Client: What is the target, and where does the binder sit on it?

Consultant: It is a Crp-type helix-turn-helix domain-containing protein from Fusobacterium, possibly just one domain of it. The site takes in the start of its chain, the nearby helices, and adjoining strands and loops. All structures and outcomes here come from computation, not from binding measurements.

Client: The target sequence is: MISKEDIKQLGTIFPFWLELNQNDRAKIILSSRVLSLKKEAIFFNSHELDGLLFLKSGRLRFFLSSLDARDLPLYYLKDNEVEFFEDFNNKPISPILDIAFVVERNSEVLLIPYTVLNLFRKKYSIMERFLHDLTREKLSKSLLSLQNILLIPLKKRLLNFLYSLKKTEIFLTHEEIAKKLGSSREVISRNLKILEKENFLKMNRKKIIMIGRGEVL

The starting design, a 93-residue minibinder, is: SKTEKEKKELKKSLKKILKAGIKKVKELKKQNKGNKKIVRRLSKLLKELKVHEKNLAGHLDDVLEVVGEDVDSEELISDFHDFVFSEIPRAVN

Backbone model:
Amino acid sequence: MISKEDIKQLGTIFPFWLELNQNDRAKIILSSRVLSLKKEAIFFNSHELDGLLFLKSGRLRFFLSSLDARDLPLYYLKDNEVEFFEDFNNKPISPILDIAFVVERNSEVLLIPYTVLNLFRKKYSIMERFLHDLTREKLSKSLLSLQNILLIPLKKRLLNFLYSLKKTEIFLTHEEIAKKLGSSREVISRNLKILEKENFLKMNRKKIIMIGRGEVL
Amino acid sequence: SKTEKEKKELKKSLKKILKAGIKKVKELKKQNKGNKKIVRRLSKLLKELKVHEKNLAGHLDDVLEVVGEDVDSEELISDFHDFVFSEIPRAVN
Repeated sequence: MISKEDIKQLGTIFPFWLELNQNDRAKIILSSRVLSLKKEAIFFNSHELDGLLFLKSGRLRFFLSSLDARDLPLYYLKDNEVEFFEDFNNKPISPILDIAFVVERNSEVLLIPYTVLNLFRKKYSIMERFLHDLTREKLSKSLLSLQNILLIPLKKRLLNFLYSLKKTEIFLTHEEIAKKLGSSREVISRNLKILEKENFLKMNRKKIIMIGRGEVL
Repeated sequence: SKTEKEKKELKKSLKKILKAGIKKVKELKKQNKGNKKIVRRLSKLLKELKVHEKNLAGHLDDVLEVVGEDVDSEELISDFHDFVFSEIPRAVN
């Protein structure tokens, strides 16, 4: 069950909410629920949560999970954003790849179940178009992540990541940074050393100290 | 729009569906006593159904206030039954 405020939130999640008949709106409301997700929990698209996820509060980091390679970052879901976490007939993208998310902060999610959405995407063409557009947005965000990994030099991506933290002293390990950038600890260490030589930062045993503002692309 | 009697009967019908769902989940939990994964999922579903039953009257009032009182009661009852009883098979698979 969802709160009165969450019921009203459905009208902003679906721009066409009032074009749905009253029984269909009531069915969506009665089927919807709020989930509390604990920090560090991981959810796979192939078997656990399916439907429209509205992030009321928190932060979810989506990634491509792999059995035989590093996980690849895709995008974040932030406050008041929507993700269509669709079950493709319980089939992962491939035998060794799956889309997943990790809960980066304790989160509250409004879930509209896939079974209800699937019923109404068949009844209302505007619902189908809406869900399709969310899938296209996901594709676009994923292609941008791929572009960053392949086409923007890692040194630049690393420097931009460090600036995005908006801190003079950064206590992340090289391994933690590598996970966030889809790289390895060794490659990150090498590039941090290059940035140190270029006077963008200094390092000691446990921290990275940013030196003034570098150029940003 | 709906009379107070019609709202009361709708609440009663939806509550009856939740009670039947709760009873079914309890039976399945007993039947699956040796499977920890299934028992955990059924226990979570049972907790959710009990919360829904407890809060149903107020929640339905909120729903009708937001979507309007012209909802077809028989259709809503049928849809809610199908929703509740579709979740139970998912918990045991």

It meets the target mainly through its second and third helices and the loop between them. In that loop, the backbone of Asp70 hydrogen-bonds to the target's Gln22. What does Asp70→Met do?

Consultant: It is predicted to be very harmful, and the variant cannot be placed reliably on the target. Methionine has the same backbone, so the cause may be indirect: a short polar side chain could help shape the loop.

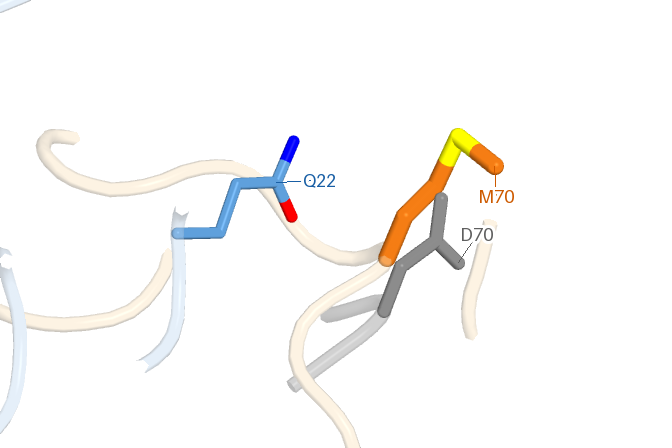
Asp70→Met beside the target's Gln22, with the old side chain gray, the new one orange and target residues blue. Dashes in these pictures mark polar contacts in a single prediction; the text counts only contacts that most of the models share.

Client: The binder's Val67, in the second helix, rests against the target's Arg25 and makes backbone hydrogen bonds to it and Gln22. How about Val67→His?

Consultant: The calculation strongly disfavors it and settles on no dependable arrangement. A bulkier, polar ring may not fit where the helix comes so close to the target.

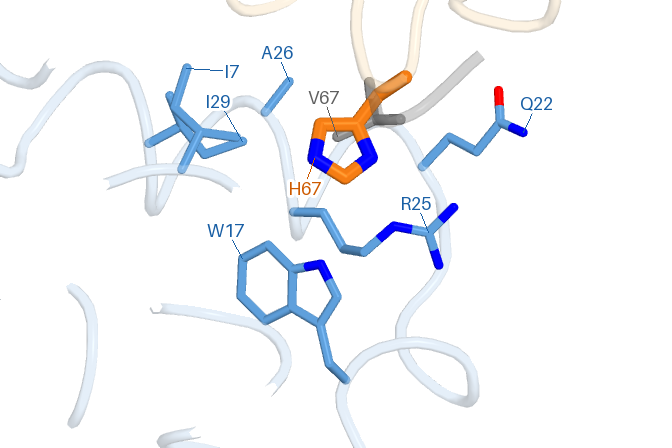
Val67→His among the target's Ile7, Trp17, Gln22, Arg25, Ala26 and Ile29.

Client: What about Leu76→Ser in the third helix, where the leucine lies against the target's Ala26 and Leu30?

Consultant: That is predicted to be highly deleterious, leaving the binding mode uncertain. Serine is probably too small and polar to cover this hydrophobic patch.

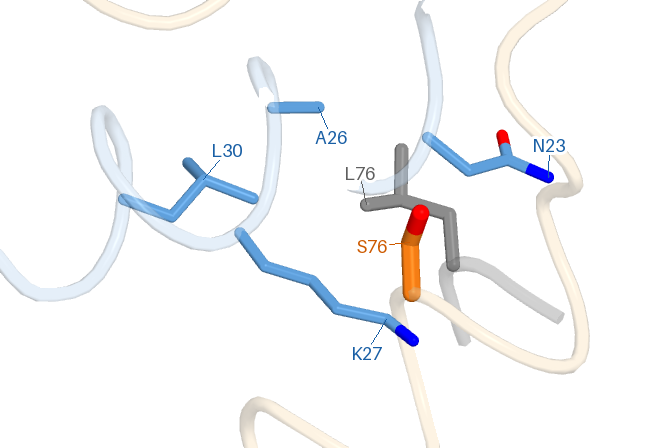
Leu76→Ser with the target's Asn23, Ala26, Lys27 and Leu30.

Client: Suppose we combine Val63→Asp and Phe83→Asn. The valine touches the target's Ala26 and Ile29, and the phenylalanine its Ser31.

Consultant: The pair is strongly disfavored, and no trustworthy complex emerges. Burying a charge at 63 could be costly, as could losing the ring at 83, but this variant cannot separate the two.

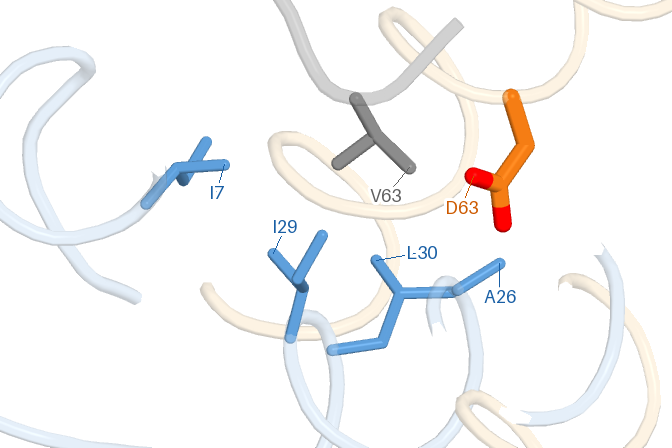
Val63→Asp, with the variant laid onto the earlier design's pose, near the target's Ile7, Ala26, Ile29 and Leu30.

Client: Glu65, in the binder's second helix, forms a salt bridge with the target's Lys4. What happens with Glu65→Tyr?

Consultant: The predicted harm is large, and the binder's placement becomes unreliable. Tyrosine has no negative charge to offer the lysine, which is the likeliest explanation.

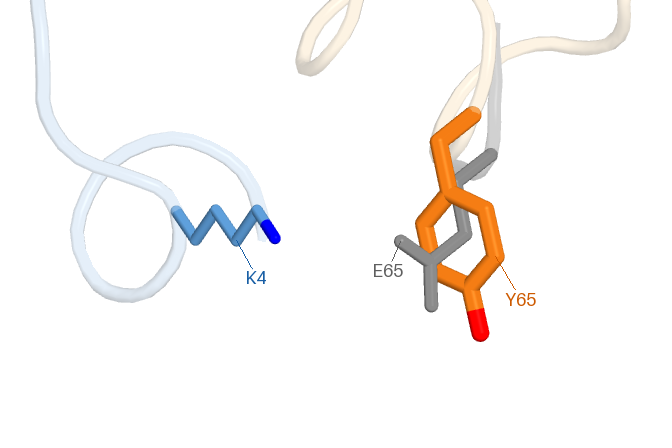
Glu65→Tyr next to the target's Lys4.

Client: Leu56, in the same helix, only grazes the target's Met1. And Leu56→Glu?

Consultant: It is predicted to be severely deleterious, with no well-defined docking. So faint a contact doesn't explain that. The leucine may support the binder's own fold.

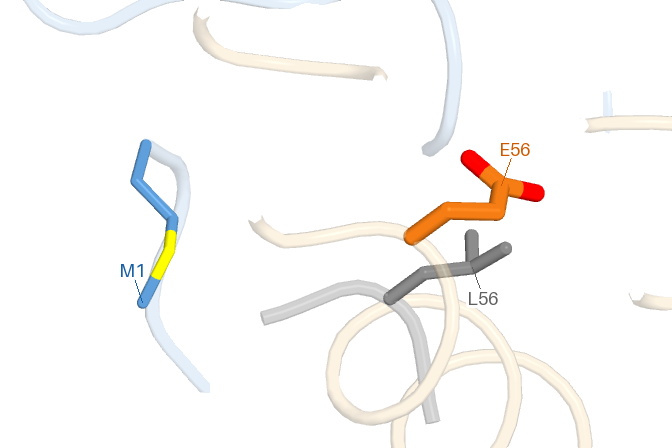
Leu56→Glu near the target's Met1.

Client: Take Val66→Thr with Asp70→Thr. The valine sits against the target's Ile7 and Lys8, and the aspartate has that backbone bond to Gln22.

Consultant: Together they are predicted to be harmful, and the geometry of the complex is in doubt. A hydroxyl beside Ile7 or a branched residue in the loop could be responsible.

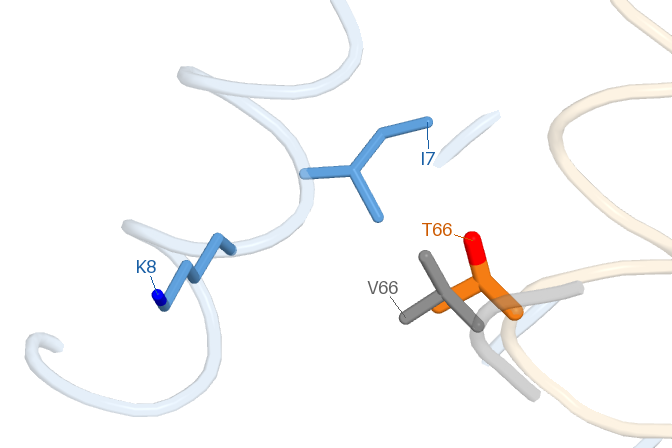
Val66→Thr with the target's Ile7 and Lys8.

Client: The binder's Asp62, in the second helix, leans on the target's Lys4. How does Asp62→Glu fare?

Consultant: It is heavily disfavored by the calculation, which finds no convincing placement. The charge is unchanged, so perhaps the extra length puts the carboxylate somewhere unsuitable. The starting design remains the best design so far.

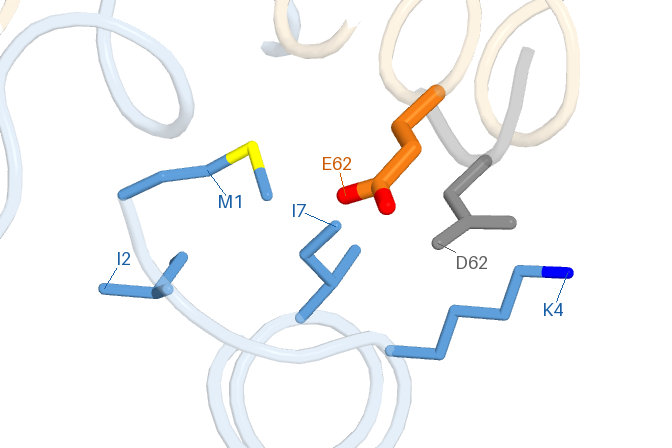
Asp62→Glu among the target's Met1, Ile2, Lys4 and Ile7.

Client: One turn earlier, His59 touches the target's Met1 and Ile2 and hydrogen-bonds to the Ile2 backbone. What about His59→Gln?

Consultant: This is predicted to be beneficial and gives the best design so far. Glutamine keeps the hydrogen bond and the Met1 contact but no longer packs against Ile2. The binder's Glu48, Asn55 and Val63 gain contacts with the target's Arg33, Met1 and Leu30, respectively. Meanwhile His52 leaves Met1, Val66 leaves Lys8, and Val67 loses its bond to Arg25. A flexible side chain may let the helix settle better than a rigid ring does.

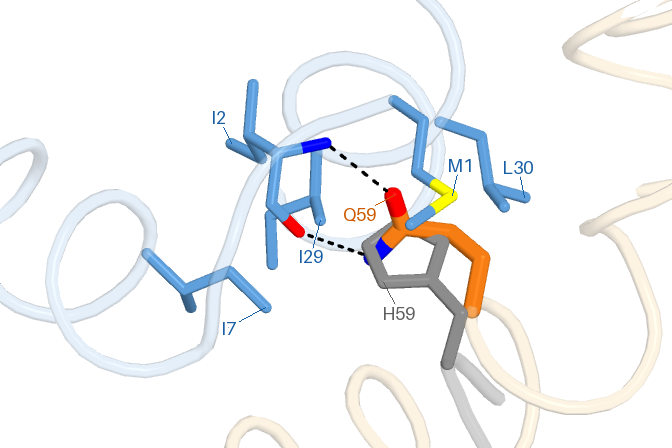
His59→Gln with the target's Met1, Ile2, Ile7, Ile29 and Leu30.

Client: With Gln59 kept, consider Glu75→Gln in the third helix. The glutamate touches the target's Asn23 and lies close to its Asp24.

Consultant: The calculation favors it, so it joins Gln59 in the best design so far. The amide keeps the Asn23 contact without setting one negative charge beside another, which probably explains the gain. The binder's Lys44 also forms a salt bridge with the target's Glu48, and Asp70 hydrogen-bonds to Gln22, while Arg90 loses touch with the target's Phe88.

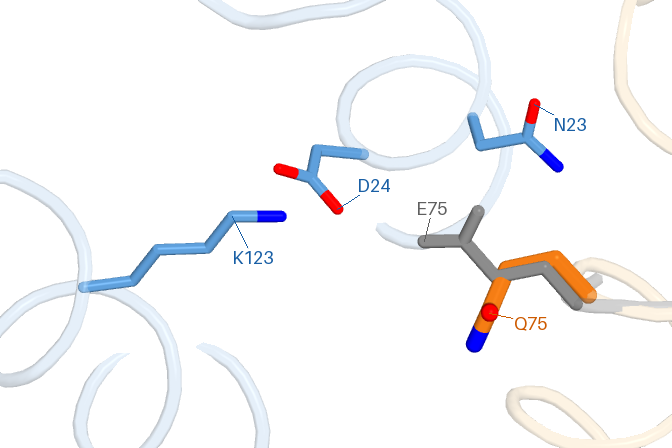
Glu75→Gln with the target's Asn23, Asp24 and Lys123.

Client: In that design, the binder's Phe83 nestles against the target's Ser31, Pro113 and Val116. What does Phe83→Tyr do?

Consultant: It is predicted to be deleterious. Tyrosine holds on to Ser31 and Pro113 and adds a hydrogen bond to the target's Arg33, but loses Val116. The new bond apparently does not make up for the poorer nonpolar fit.

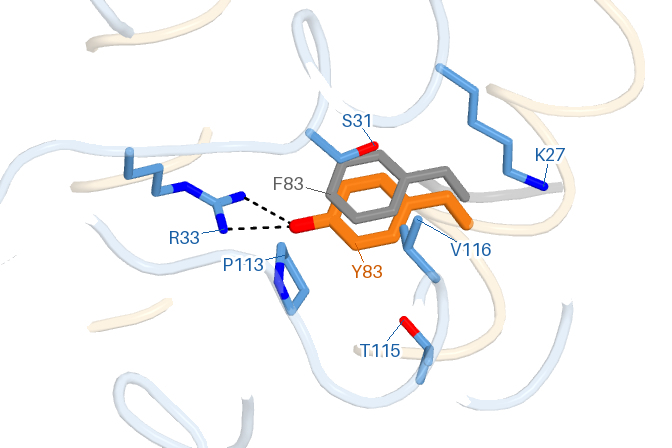
Phe83→Tyr among the target's Lys27, Ser31, Arg33, Pro113, Thr115 and Val116.

Client: Further along the third helix, Arg90 forms salt bridges with the target's Asp50 and Asp87 and touches Thr115. And Arg90→Tyr?

Consultant: The calculation disfavors it by a wide margin. Tyrosine contacts and hydrogen-bonds to the target's His47, but the salt bridges vanish, and the binder's Phe83 comes away from Pro113. This acidic patch seems to need a positive partner.

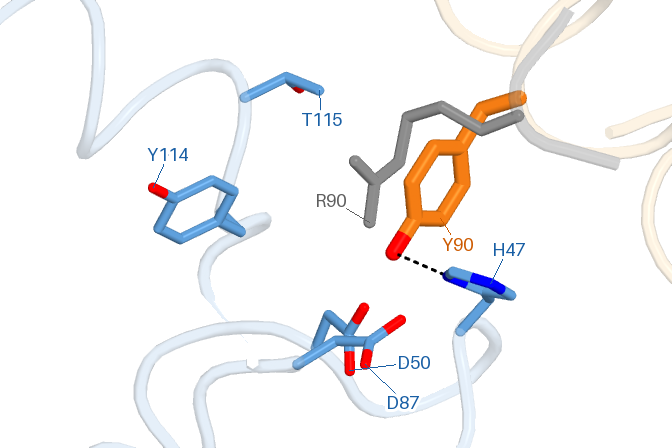
Arg90→Tyr with the target's His47, Asp50, Asp87, Tyr114 and Thr115.

Client: Returning to the binder's Phe83, against Ser31, Pro113 and Val116, how about Phe83→Gln?

Consultant: That substitution is predicted to be harmful. Glutamine merely brushes those residues and the target's Lys27 and Thr115. The binder's Arg40 also replaces Lys44 as the partner of the target's Glu48. Taken with tyrosine, this suggests a preference for a wholly nonpolar ring.

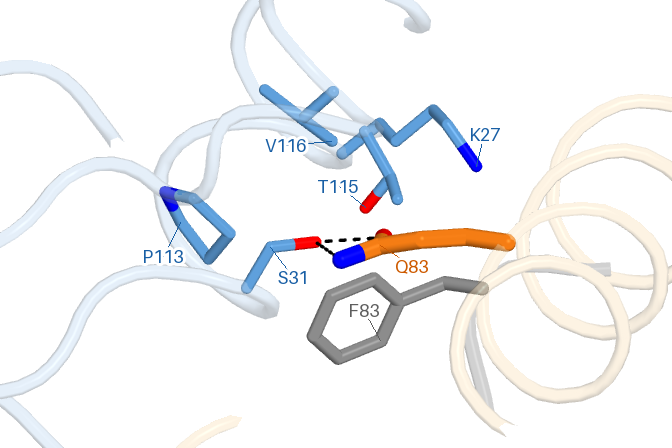
Phe83→Gln among the target's Lys27, Ser31, Pro113, Thr115 and Val116.

Client: What if Asn55→Val accompanies Asp62→Glu in the second helix? The asparagine touches the target's Met1, and the aspartate its Lys4.

Consultant: The combination is predicted to be very deleterious. Valine still meets Met1, while glutamate only skims the target's Ile2, Ser3, Lys4 and Ile7. Glu62 was disfavored alone in the starting design, so it is the natural suspect, though valine's share is unknown.

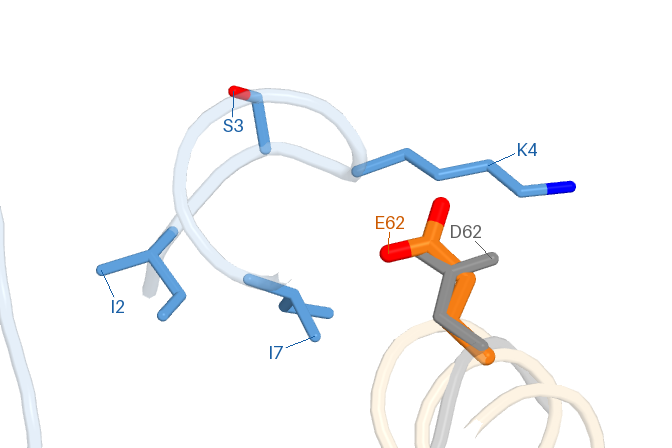
Asp62→Glu with the target's Ile2, Ser3, Lys4 and Ile7.

Client: In the same helix, take Glu48→Ile with Asp62→Leu. The binder's Glu48 lies against the target's Arg33 and forms a salt bridge with it, and Asp62 touches Lys4.

Consultant: These are predicted to be helpful, and both are carried into the best design so far. Isoleucine stays against Arg33 without the salt bridge, and leucine spreads across the target's Ser3, Lys4 and Ile7. The binder's His52 gains contact with Ser31 and Val66 with Lys4, while Val67 shifts its packing from Arg25 to Gln22. Broader nonpolar coverage may be the reason, but neither substitution can be credited alone.

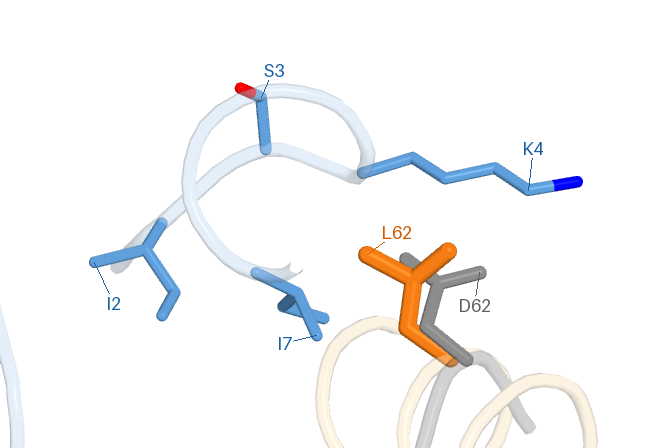
Asp62→Leu with the target's Ile2, Ser3, Lys4 and Ile7.

Client: On that background, the loop's Asp70 hydrogen-bonds to the target's Gln22. What about Asp70→Asn?

Consultant: It is predicted to be neutral and is not carried forward. Asparagine keeps the bond, although the binder's Arg90 loses its packing against the target's His47. Given the methionine result, a short, polar shape seems to matter more here than charge.

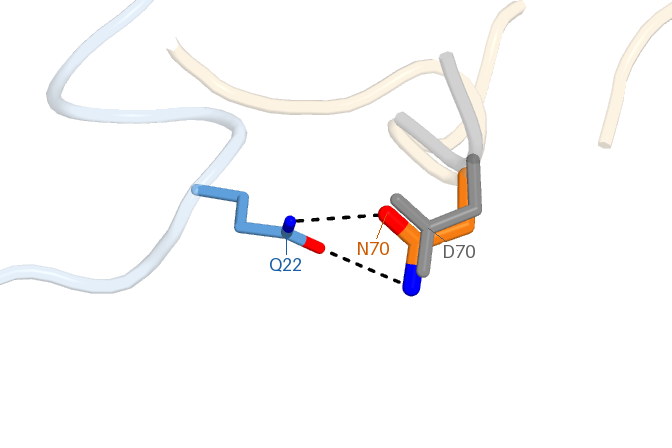
Asp70→Asn beside the target's Gln22.

Client: The binder's Gln59 touches the target's Met1 and bonds to the Ile2 backbone. How does Gln59→Arg compare?

Consultant: It is predicted to be harmless but no improvement, so glutamine stays. Arginine lies along the target's Ile2, Ile29 and Leu30 and bonds to the backbones of Leu30 and Ser32. The binder's His52 gives up its own bond to Leu30 and gains contact with Arg33. One set of contacts appears to be traded for another of similar worth.

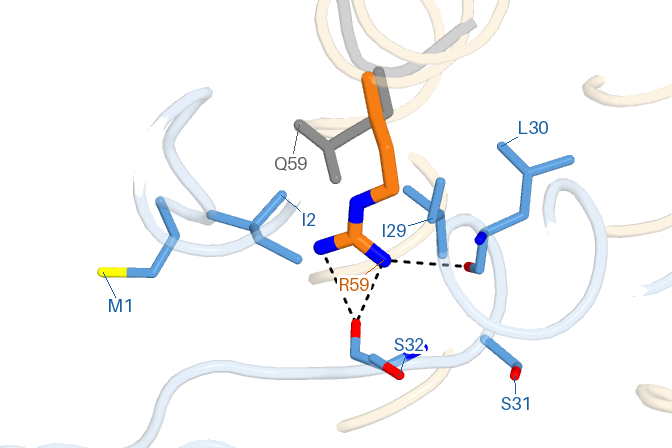
Gln59→Arg among the target's Met1, Ile2, Ile29, Leu30, Ser31 and Ser32.

Client: In the binder's loop, Asp72 hydrogen-bonds through its backbone to the target's Asn23. And Asp72→Asn?

Consultant: The calculation neither favors nor disfavors it, and aspartate is retained. The bond persists, as one would expect of a backbone contact, though the binder's Arg90 again stops packing against His47.

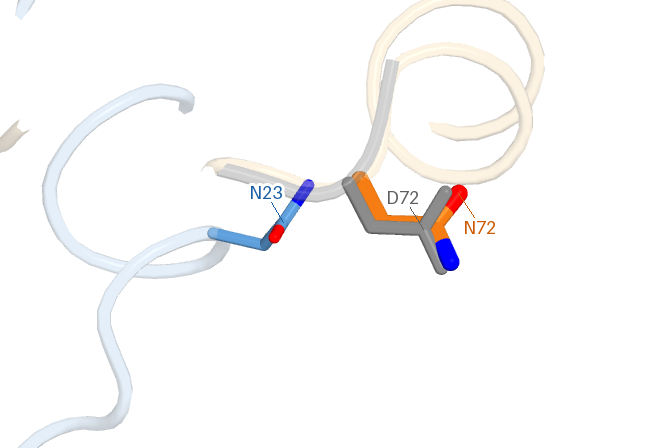
Asp72→Asn beside the target's Asn23.

Client: Which design is best overall?

Consultant: The one carrying Glu48→Ile, His59→Gln, Asp62→Leu and Glu75→Gln. It is strongly favored over the start, and its interface is predicted with confidence.

Its sequence is: SKTEKEKKELKKSLKKILKAGIKKVKELKKQNKGNKKIVRRLSKLLKILKVHEKNLAGQLDLVLEVVGEDVDSEQLISDFHDFVFSEIPRAVN

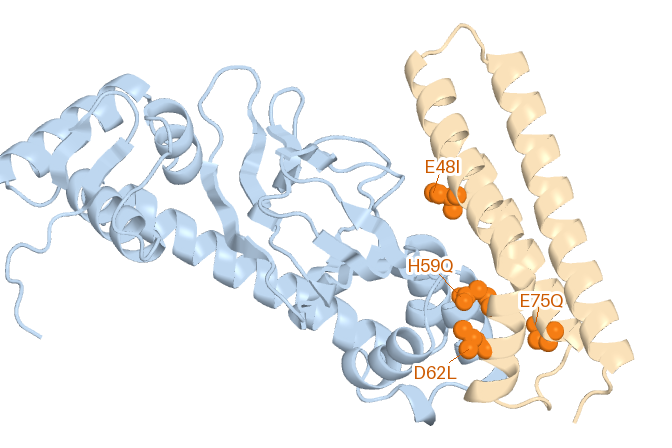
The whole final complex, with the target pale blue, the binder pale orange and side chains that differ from the start as orange spheres.

Client: So what does this target want from a binder?

Consultant: The predictions favor a nonpolar center, with the binder's Val63, Leu76 and Phe80 covering the target's Ala26, Ile29 and Leu30 patch, and Phe83 against Ser31, Pro113 and Val116. Near the start of the target's chain, they favor compact valines at binder positions 66 and 67 and a flexible hydrogen-bond donor, glutamine or arginine, at 59. Leucine at 62 and isoleucine at 48 are favored as a pair.

Around the edges, the predictions favor matched charges: the binder's Glu65 by the target's Lys4, Arg90 by Asp50 and Asp87, and an uncharged Gln75 near Asp24. Either aspartate or asparagine suits loop positions 70 and 72. They argue against polar replacements at 76 or 83, glutamate at 56 or 62, histidine at 67, methionine at 70, and giving up the salt bridges at 65 or 90 for tyrosine.